Designing a Minibinder for a Bacterial Acyl-CoA Dehydrogenase Domain

The binder covers a largely nonpolar stretch of helices, bordered by charged side chains, on a bacterial acyl-CoA dehydrogenase/oxidase C-terminal domain-containing protein. It has 79 residues and makes most of its contacts through its first and third helices. All structures and binding effects described here are computed, not measured.

Target: MRQGLVQALHHVRHRSAFQKRIIQHPLMRNVIADLAIEAEAALALTLRIGRAMDEAPHDVEAAAFARIGTAVAKYWICKRAPGHVLEALECHGGPGYIEDSIMPRLYREAPVNSIWEGSGNVICLDVLRAIDRDEATLAAFLAEVDTTRGVNAALDAAVEALKSALANRKGLELQARAIVEQMAVVLQASLLVRYAPSSVAEAFCATRLGSRWSGAYGVLPEGVDLDGIIARALPGD

Starting binder: HDDDDEDDEDYREILEKVIERLEEKFEKFFKEHGDGPPFEEAFKKIIKRLKKLLEDGNYFLVIVALFDVFYFFAFLLSS

This is the structural model for those sequences.
Amino acid sequence: MRQGLVQALHHVRHRSAFQKRIIQHPLMRNVIADLAIEAEAALALTLRIGRAMDEAPHDVEAAAFARIGTAVAKYWICKRAPGHVLEALECHGGPGYIEDSIMPRLYREAPVNSIWEGSGNVICLDVLRAIDRDEATLAAFLAEVDTTRGVNAALDAAVEALKSALANRKGLELQARAIVEQMAVVLQASLLVRYAPSSVAEAFCATRLGSRWSGAYGVLPEGVDLDGIIARALPGD
Amino acid sequence: HDDDDEDDEDYREILEKVIERLEEKFEKFFKEHGDGPPFEEAFKKIIKRLKKLLEDGNYFLVIVALFDVFYFFAFLLSS
Repeated sequence: MRQGLVQALHHVRHRSAFQKRIIQHPLMRNVIADLAIEAEAALALTLRIGRAMDEAPHDVEAAAFARIGTAVAKYWICKRAPGHVLEALECHGGPGYIEDSIMPRLYREAPVNSIWEGSGNVICLDVLRAIDRDEATLAAFLAEVDTTRGVNAALDAAVEALKSALANRKGLELQARAIVEQMAVVLQASLLVRYAPSSVAEAFCATRLGSRWSGAYGVLPEGVDLDGIIARALPGD
Repeated sequence: HDDDDEDDEDYREILEKVIERLEEKFEKFFKEHGDGPPFEEAFKKIIKRLKKLLEDGNYFLVIVALFDVFYFFAFLLSS
């Protein structure tokens, strides 16, 4: 614990000075802010699923939500993690593969985590199984994302598109990855609109719910408060 | 134990609480069901790994590993 604190303090000092130089570049501010909103969205899923699991022994609807919501969230977070770690590593500059720094060690661990519980395809099939066999779990999921109806137009449209896709049972297995991604992104957007600052929620909705989003980082539109988003994501100091 | 002077919790504090709650839930589960050392030992290794990742400050990887645990626990509850 004391040794870990010393390493954290040294890391913060060096990273803070390095980050100030990188943050002065507009390109890097966009990338860093985009990585930050992805981390905020992932944390929102963590807290919501954690709450559902705490409540599940005493609340049937929480148990139903946790059943499908956990699989949906696991798929998406595991798919986003390798790219997130790699982009964060590139933001630190030239020492990306130097074994002496903490960042190369973190990069090497990200792929192992994604492999450990099975492939994303298996998880997507588990989501489809839940939809087919457990009407309550899907209903609980849809009720969760519906709590934000009327708050954000892009989110409202995405929720309706998701409901339409789920109602069309033809070819659902062929589109399994797309469906589970839609479910994950809609859930994340719903949570951010409810619990995050409007700058984070609006940036997320404008990108992840937009028809032009490619899954790449660093494509936040003009007008986004990049500096405010970055400031929220910095380690507590 | 929220600090009234500082209402904001950072990612580290939040994730620490999640890990602690998971640890408590699994301890209760194994006491009640007695399902033997292989699952309990695997869980203890996972918790140790989560705490190590959190100590290293890689919060995104902590979240990834947490969802492995969430998914496993949801499977246990459904059986």

Each round mutates the running best, initially the starting binder, and is compared with it.

Round 1. Mutating Leu66 to Glu gives a large predicted loss. This third-helix leucine only grazes target Thr46, yet the mutant cannot be placed reliably on the target. A charge probably suits this spot poorly, whether at the interface or within the binder's own fold.

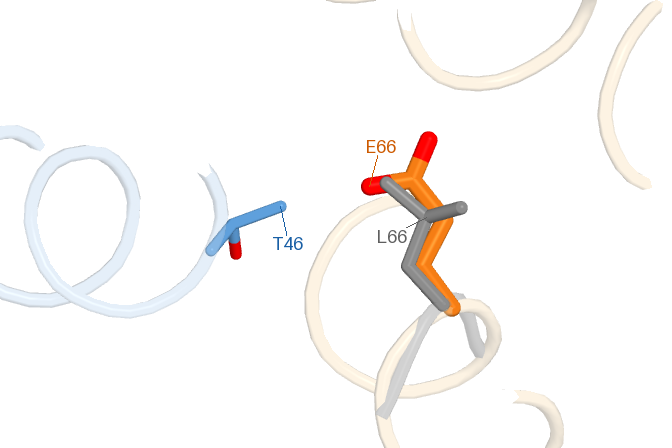
Leu66 to Glu near target Thr46, with the old side chain gray, the new one orange and target residues blue. Dashes in these pictures mark polar contacts in a single prediction; a bond that most other predictions lack is treated as absent in the text.

Round 2. Phe67 to Tyr is predicted to weaken binding. The third-helix phenylalanine nestles among target Leu45, Thr46, Ile49, Ala73, Lys74 and Ile77, whereas the mutant's position is uncertain. This mostly nonpolar pocket may lack the room or the hydrogen-bond partner for an added hydroxyl.

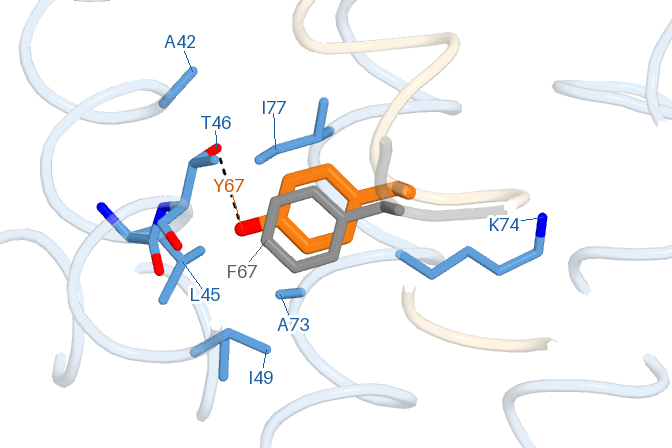
Phe67 to Tyr among target Leu45, Thr46, Ile49, Ala73, Lys74 and Ile77.

Round 3. Together, Phe60 to Ile and Tyr71 to Leu are predicted to destabilize the complex greatly. On the third helix, Phe60 contacts target Glu38, Ala39, Ala42, Ala81 and His84, while Tyr71 lies against target Thr70, Ala71 and Lys74 and hydrogen-bonds to Asp126. No dependable complex emerges, perhaps because two broad rings and a hydroxyl disappear at once.

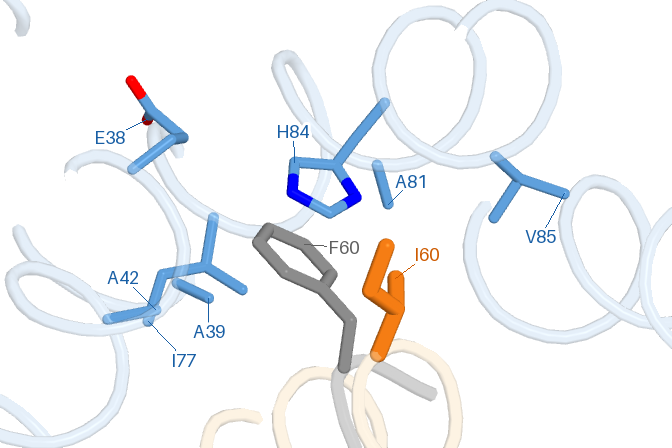
Phe60 to Ile, overlaid on the earlier pose, with target Ala39, Ala42, Ala81 and His84.

Round 4. With Asp68 to Val and Ala74 to Val, the design is predicted to bind far more weakly. Binder Asp68 forms a salt bridge with target Lys74, and binder Ala74 brushes target Met53. The mutant's binding mode is unresolved. Valine cannot pair with lysine, and two beta-branched residues may also strain the third helix.

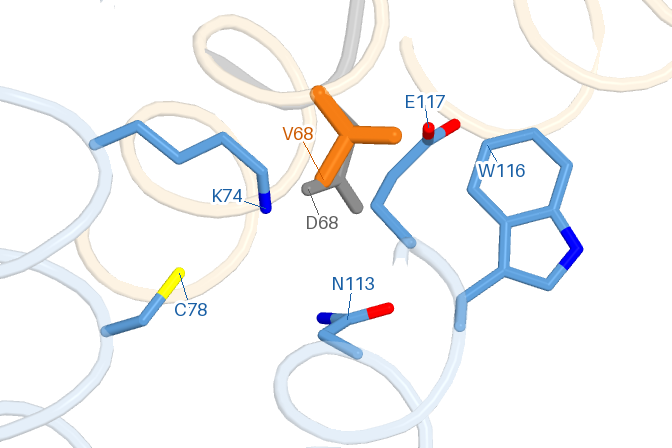
Asp68 to Val, overlaid on the earlier pose, near target Lys74 and Trp116.

Round 5. Phe67 to Ile with Tyr71 to Glu brings a predicted loss, with no reliable placement. Isoleucine probably underfills the phenylalanine's pocket, and glutamate could repel target Asp126, to which the tyrosine hydrogen-bonds.

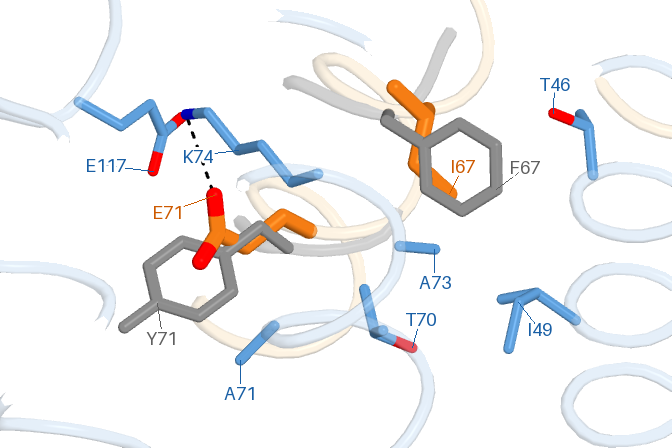
Phe67 to Ile and Tyr71 to Glu near target Ile49, Thr70, Ala71 and Lys74.

Round 6. Arg21 to Tyr and Ala74 to Glu leave predicted binding about the same. On the first helix, Arg21's salt bridge to target Asp54 gives way to tyrosine hydrogen bonds with that residue's side chain and backbone. Glu74 reaches target Arg67, but the binder shifts and its Lys25 loses hold of target Met53. These changes may cancel, and the starting binder remains the running best.

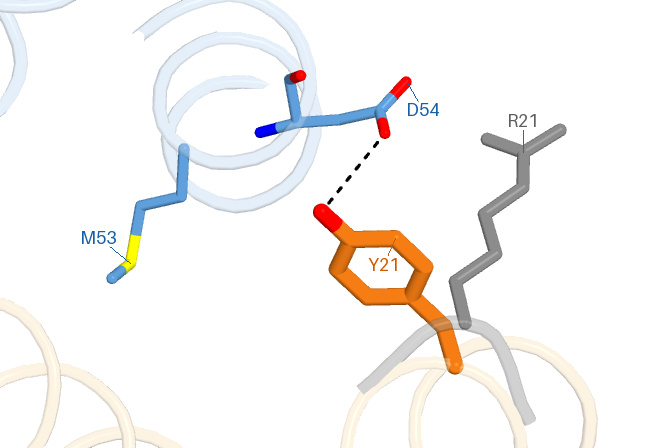
Arg21 to Tyr beside target Met53 and Asp54.

Round 7. Phe60 to Glu plus Phe70 to Met is predicted to weaken binding. The third-helix Phe70 ring covers target Thr46, Ile49, Gly50 and Met53, and the mutant has no trustworthy pose. Flexible methionine may cover that patch less well, while Glu60 brings a charge to an alanine-rich site near target Glu38.

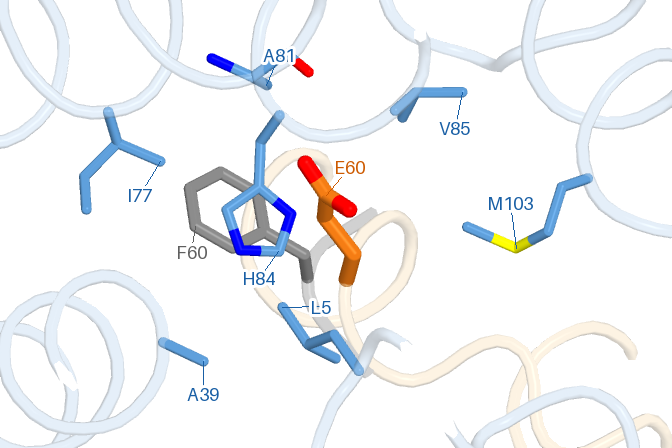
Phe60 to Glu near target Ala39, Ile77, Ala81 and His84.

Round 8. A predicted loss follows Tyr11 to Ile and Phe60 to Asn. The first-helix tyrosine rests against target Leu43, and the mutant's contacts cannot be assigned. Small, polar asparagine seems a poor substitute for a ring on the target's alanines, although Ile11 may contribute too.

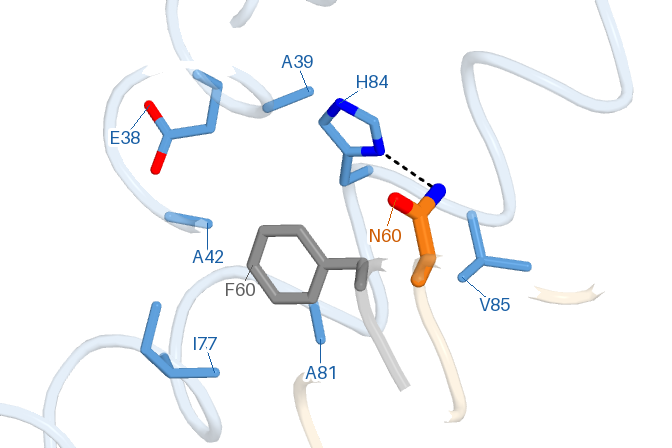
Phe60 to Asn among target Glu38, Ala39, Ala42, Ala81 and His84.

Round 9. Phe73 to Glu and Phe75 to Val, both on the third helix, are predicted to stabilize the complex. Glu73 keeps the contact with target Met53, and position 75 makes no lasting target contact with either residue. Binder Lys25 trades its packing against Met53 for a salt bridge to target Asp54, which may help, though the mutated residues' own contacts do not explain the result. This becomes the running best.

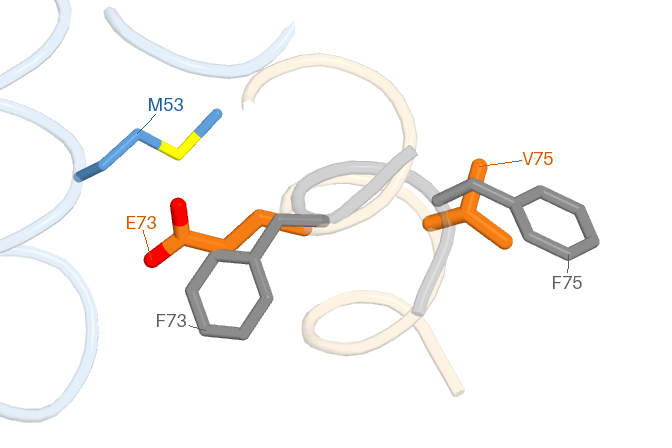
Phe73 to Glu and Phe75 to Val, with target Met53.

Round 10. Phe60 to Trp with Leu66 to Ser produces a large predicted loss and no dependable pose. Tryptophan may be too bulky for Phe60's site, which now includes target Arg80. Serine also puts a polar group near target Thr46, as glutamate did in round 1, so either mutation could be responsible.

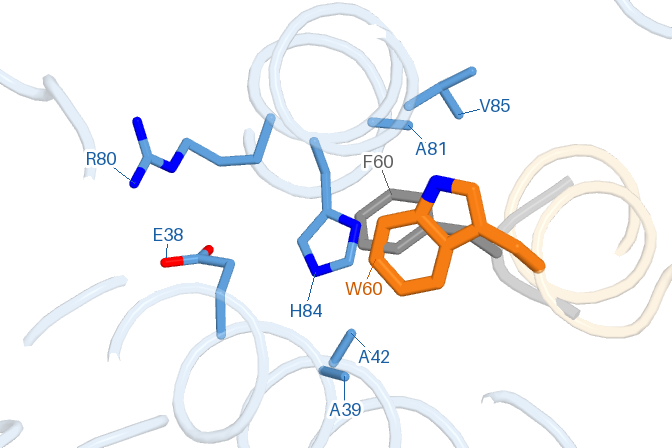
Phe60 to Trp among target Ala42, Arg80, Ala81 and His84.

Round 11. Asp68 to Ile and Phe70 to Thr are predicted to weaken binding sharply. The pair removes both the charge that meets target Lys74 and the ring over target Ile49 and Gly50, which plausibly explains why the mutant cannot be positioned with confidence.

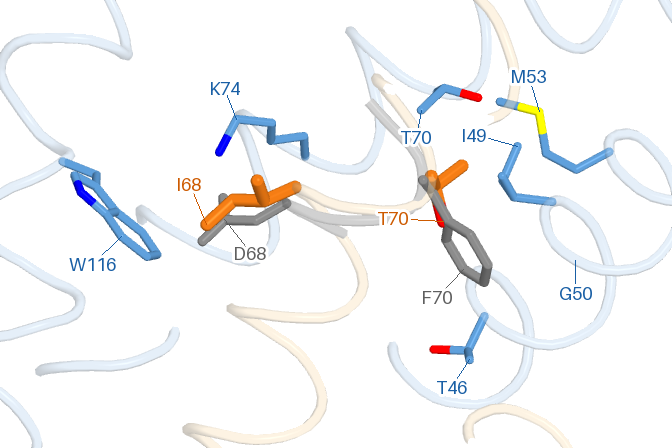
Phe70 to Thr and Asp68 to Ile, overlaid on the earlier pose, with target Ile49, Gly50, Met53 and Lys74.

Round 12. Carrying Tyr59 to Val and Ala74 to Gln, the design is predicted to bind more tightly. Neither residue at third-helix position 59 holds a steady target contact. Where alanine only skimmed target Met53, glutamine lies against Met53, Arg67 and Thr70, so its reach may help at this partly polar edge. Binder Tyr11 also exchanges target Ala39 for packing and a hydrogen bond with Glu40, and binder Phe60 reaches target Ile77. Both mutations join the running best.

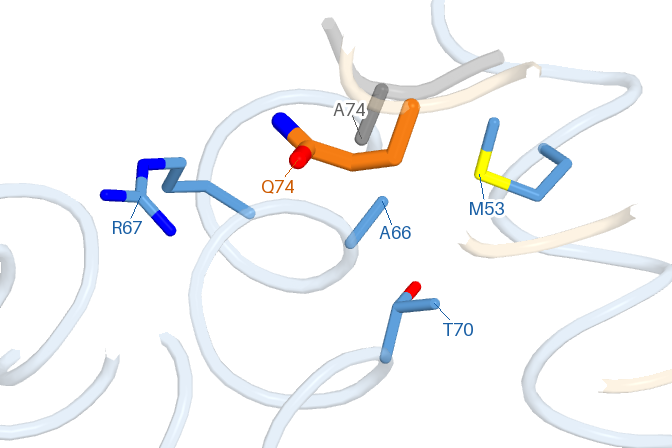
Ala74 to Gln beside target Met53, Arg67 and Thr70.

Round 13. Ile63 to Thr with Glu73 to Ala is predicted to destabilize the complex greatly. The third-helix isoleucine contacts target Ala42, Leu43 and Ile77, but threonine keeps only Ala42, and Ala73 scarcely reaches target Met53. The binder shifts, breaking its Lys25 salt bridge with target Asp54. Both replacements probably leave nonpolar surface poorly covered.

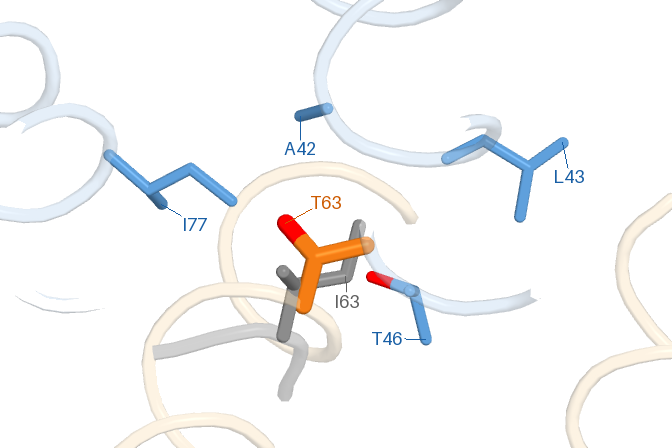
Ile63 to Thr among target Ala42, Leu43, Thr46 and Ile77.

Round 14. Leu53 to Asn and Phe60 to Thr give a large predicted loss. On the second helix, Asn53 retains little of leucine's contact with target Glu109. Thr60 keeps only target Ala81 from the ring's contacts, instead meeting Val85 and hydrogen-bonding to the Met1 backbone as the binder moves. The new bond apparently cannot repay the lost packing.

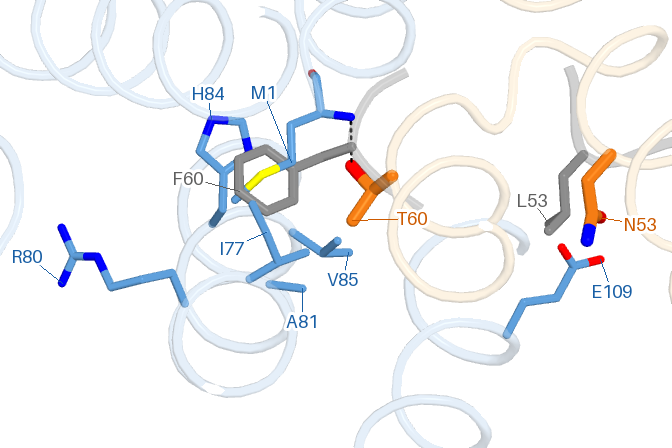
Phe60 to Thr and Leu53 to Asn, with target Met1, Ala81, Val85 and Glu109.

Round 15. Lys25 to Arg yields a predicted gain. This first-helix arginine preserves the salt bridge to target Asp54 and adds packing against Met53 and Asp54, probably aided by its longer side chain and flat guanidinium group. Elsewhere, binder Asp68 meets target Trp116, while binder Tyr11 loses its packing with target Glu40. Arg25 is carried forward.

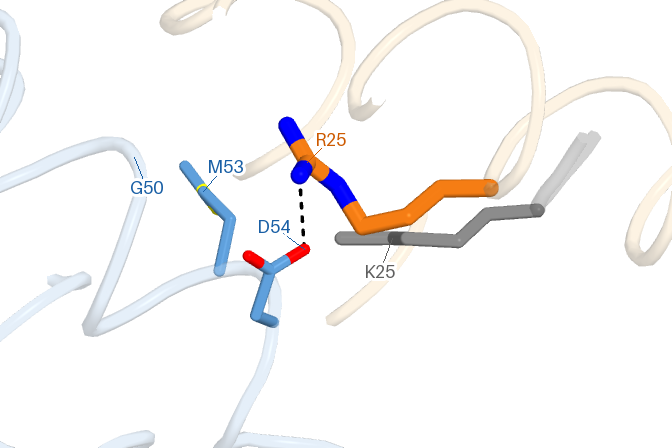
Lys25 to Arg beside target Gly50, Met53 and Asp54.

Round 16. After Phe39 to Tyr and Phe70 to Gln, the design is predicted to bind much more weakly. Second-helix Tyr39 reaches target Ile115, where phenylalanine had no lasting contact. Gln70, however, only skims target Ile49, Gly50 and Met53, and binder Asp68 leaves target Trp116. The loss of the ring from this nonpolar patch is the likelier cause.

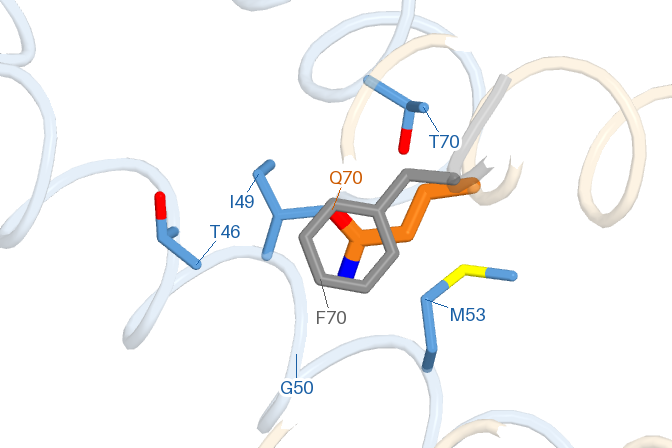
Phe70 to Gln over target Thr46, Ile49, Gly50 and Met53.

Round 17. Lys52 to Ser and Phe72 to Met make no appreciable predicted difference. These second- and third-helix positions lack steady target contacts before and after, although binder Asp68 loses touch with target Trp116. Neither mutation is kept.

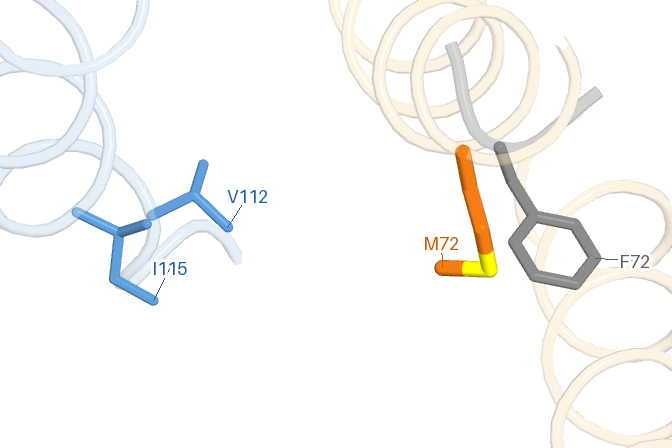
Phe72 to Met near target Val112 and Ile115.

The best design overall comes from round 15 and carries Lys25 to Arg, Tyr59 to Val, Phe73 to Glu, Ala74 to Gln and Phe75 to Val. It is predicted to bind far more tightly than the starting binder, through a confidently modelled interface.

Final binder: HDDDDEDDEDYREILEKVIERLEERFEKFFKEHGDGPPFEEAFKKIIKRLKKLLEDGNVFLVIVALFDVFYFEQVLLSS

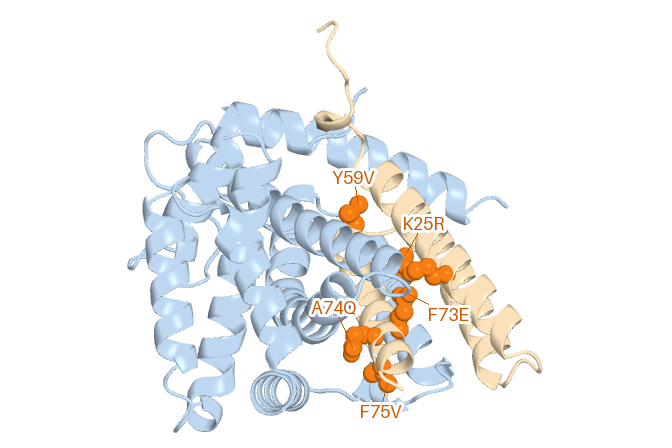
The final complex, with the target pale blue, the binder pale orange and the side chains that differ from the start as orange spheres.

The predictions favor a nonpolar center on the binder's third helix: Phe67 in the pocket by target Ile49 and Ile77, Phe60 against target Ala81 and His84, Phe70 over target Gly50, and Ile63 against target Ala42. Binder Tyr11, Ile14 and Leu15 extend this surface over target Leu43. Around it, they favor an acid at binder position 68 for target Lys74, a tyrosine at 71 for target Asp126, arginine at 25 for target Asp54, and a long polar side chain at 74 reaching target Arg67.

They disfavor a hydroxyl on binder Phe67, a charge at Leu66, removal of the Asp68 charge, and smaller or more polar residues at 60, 63 and 70; tryptophan at 60 also appears unsuitable. Only the preferences at 25, 66 and 67 rest on single mutations, so the others are more tentative.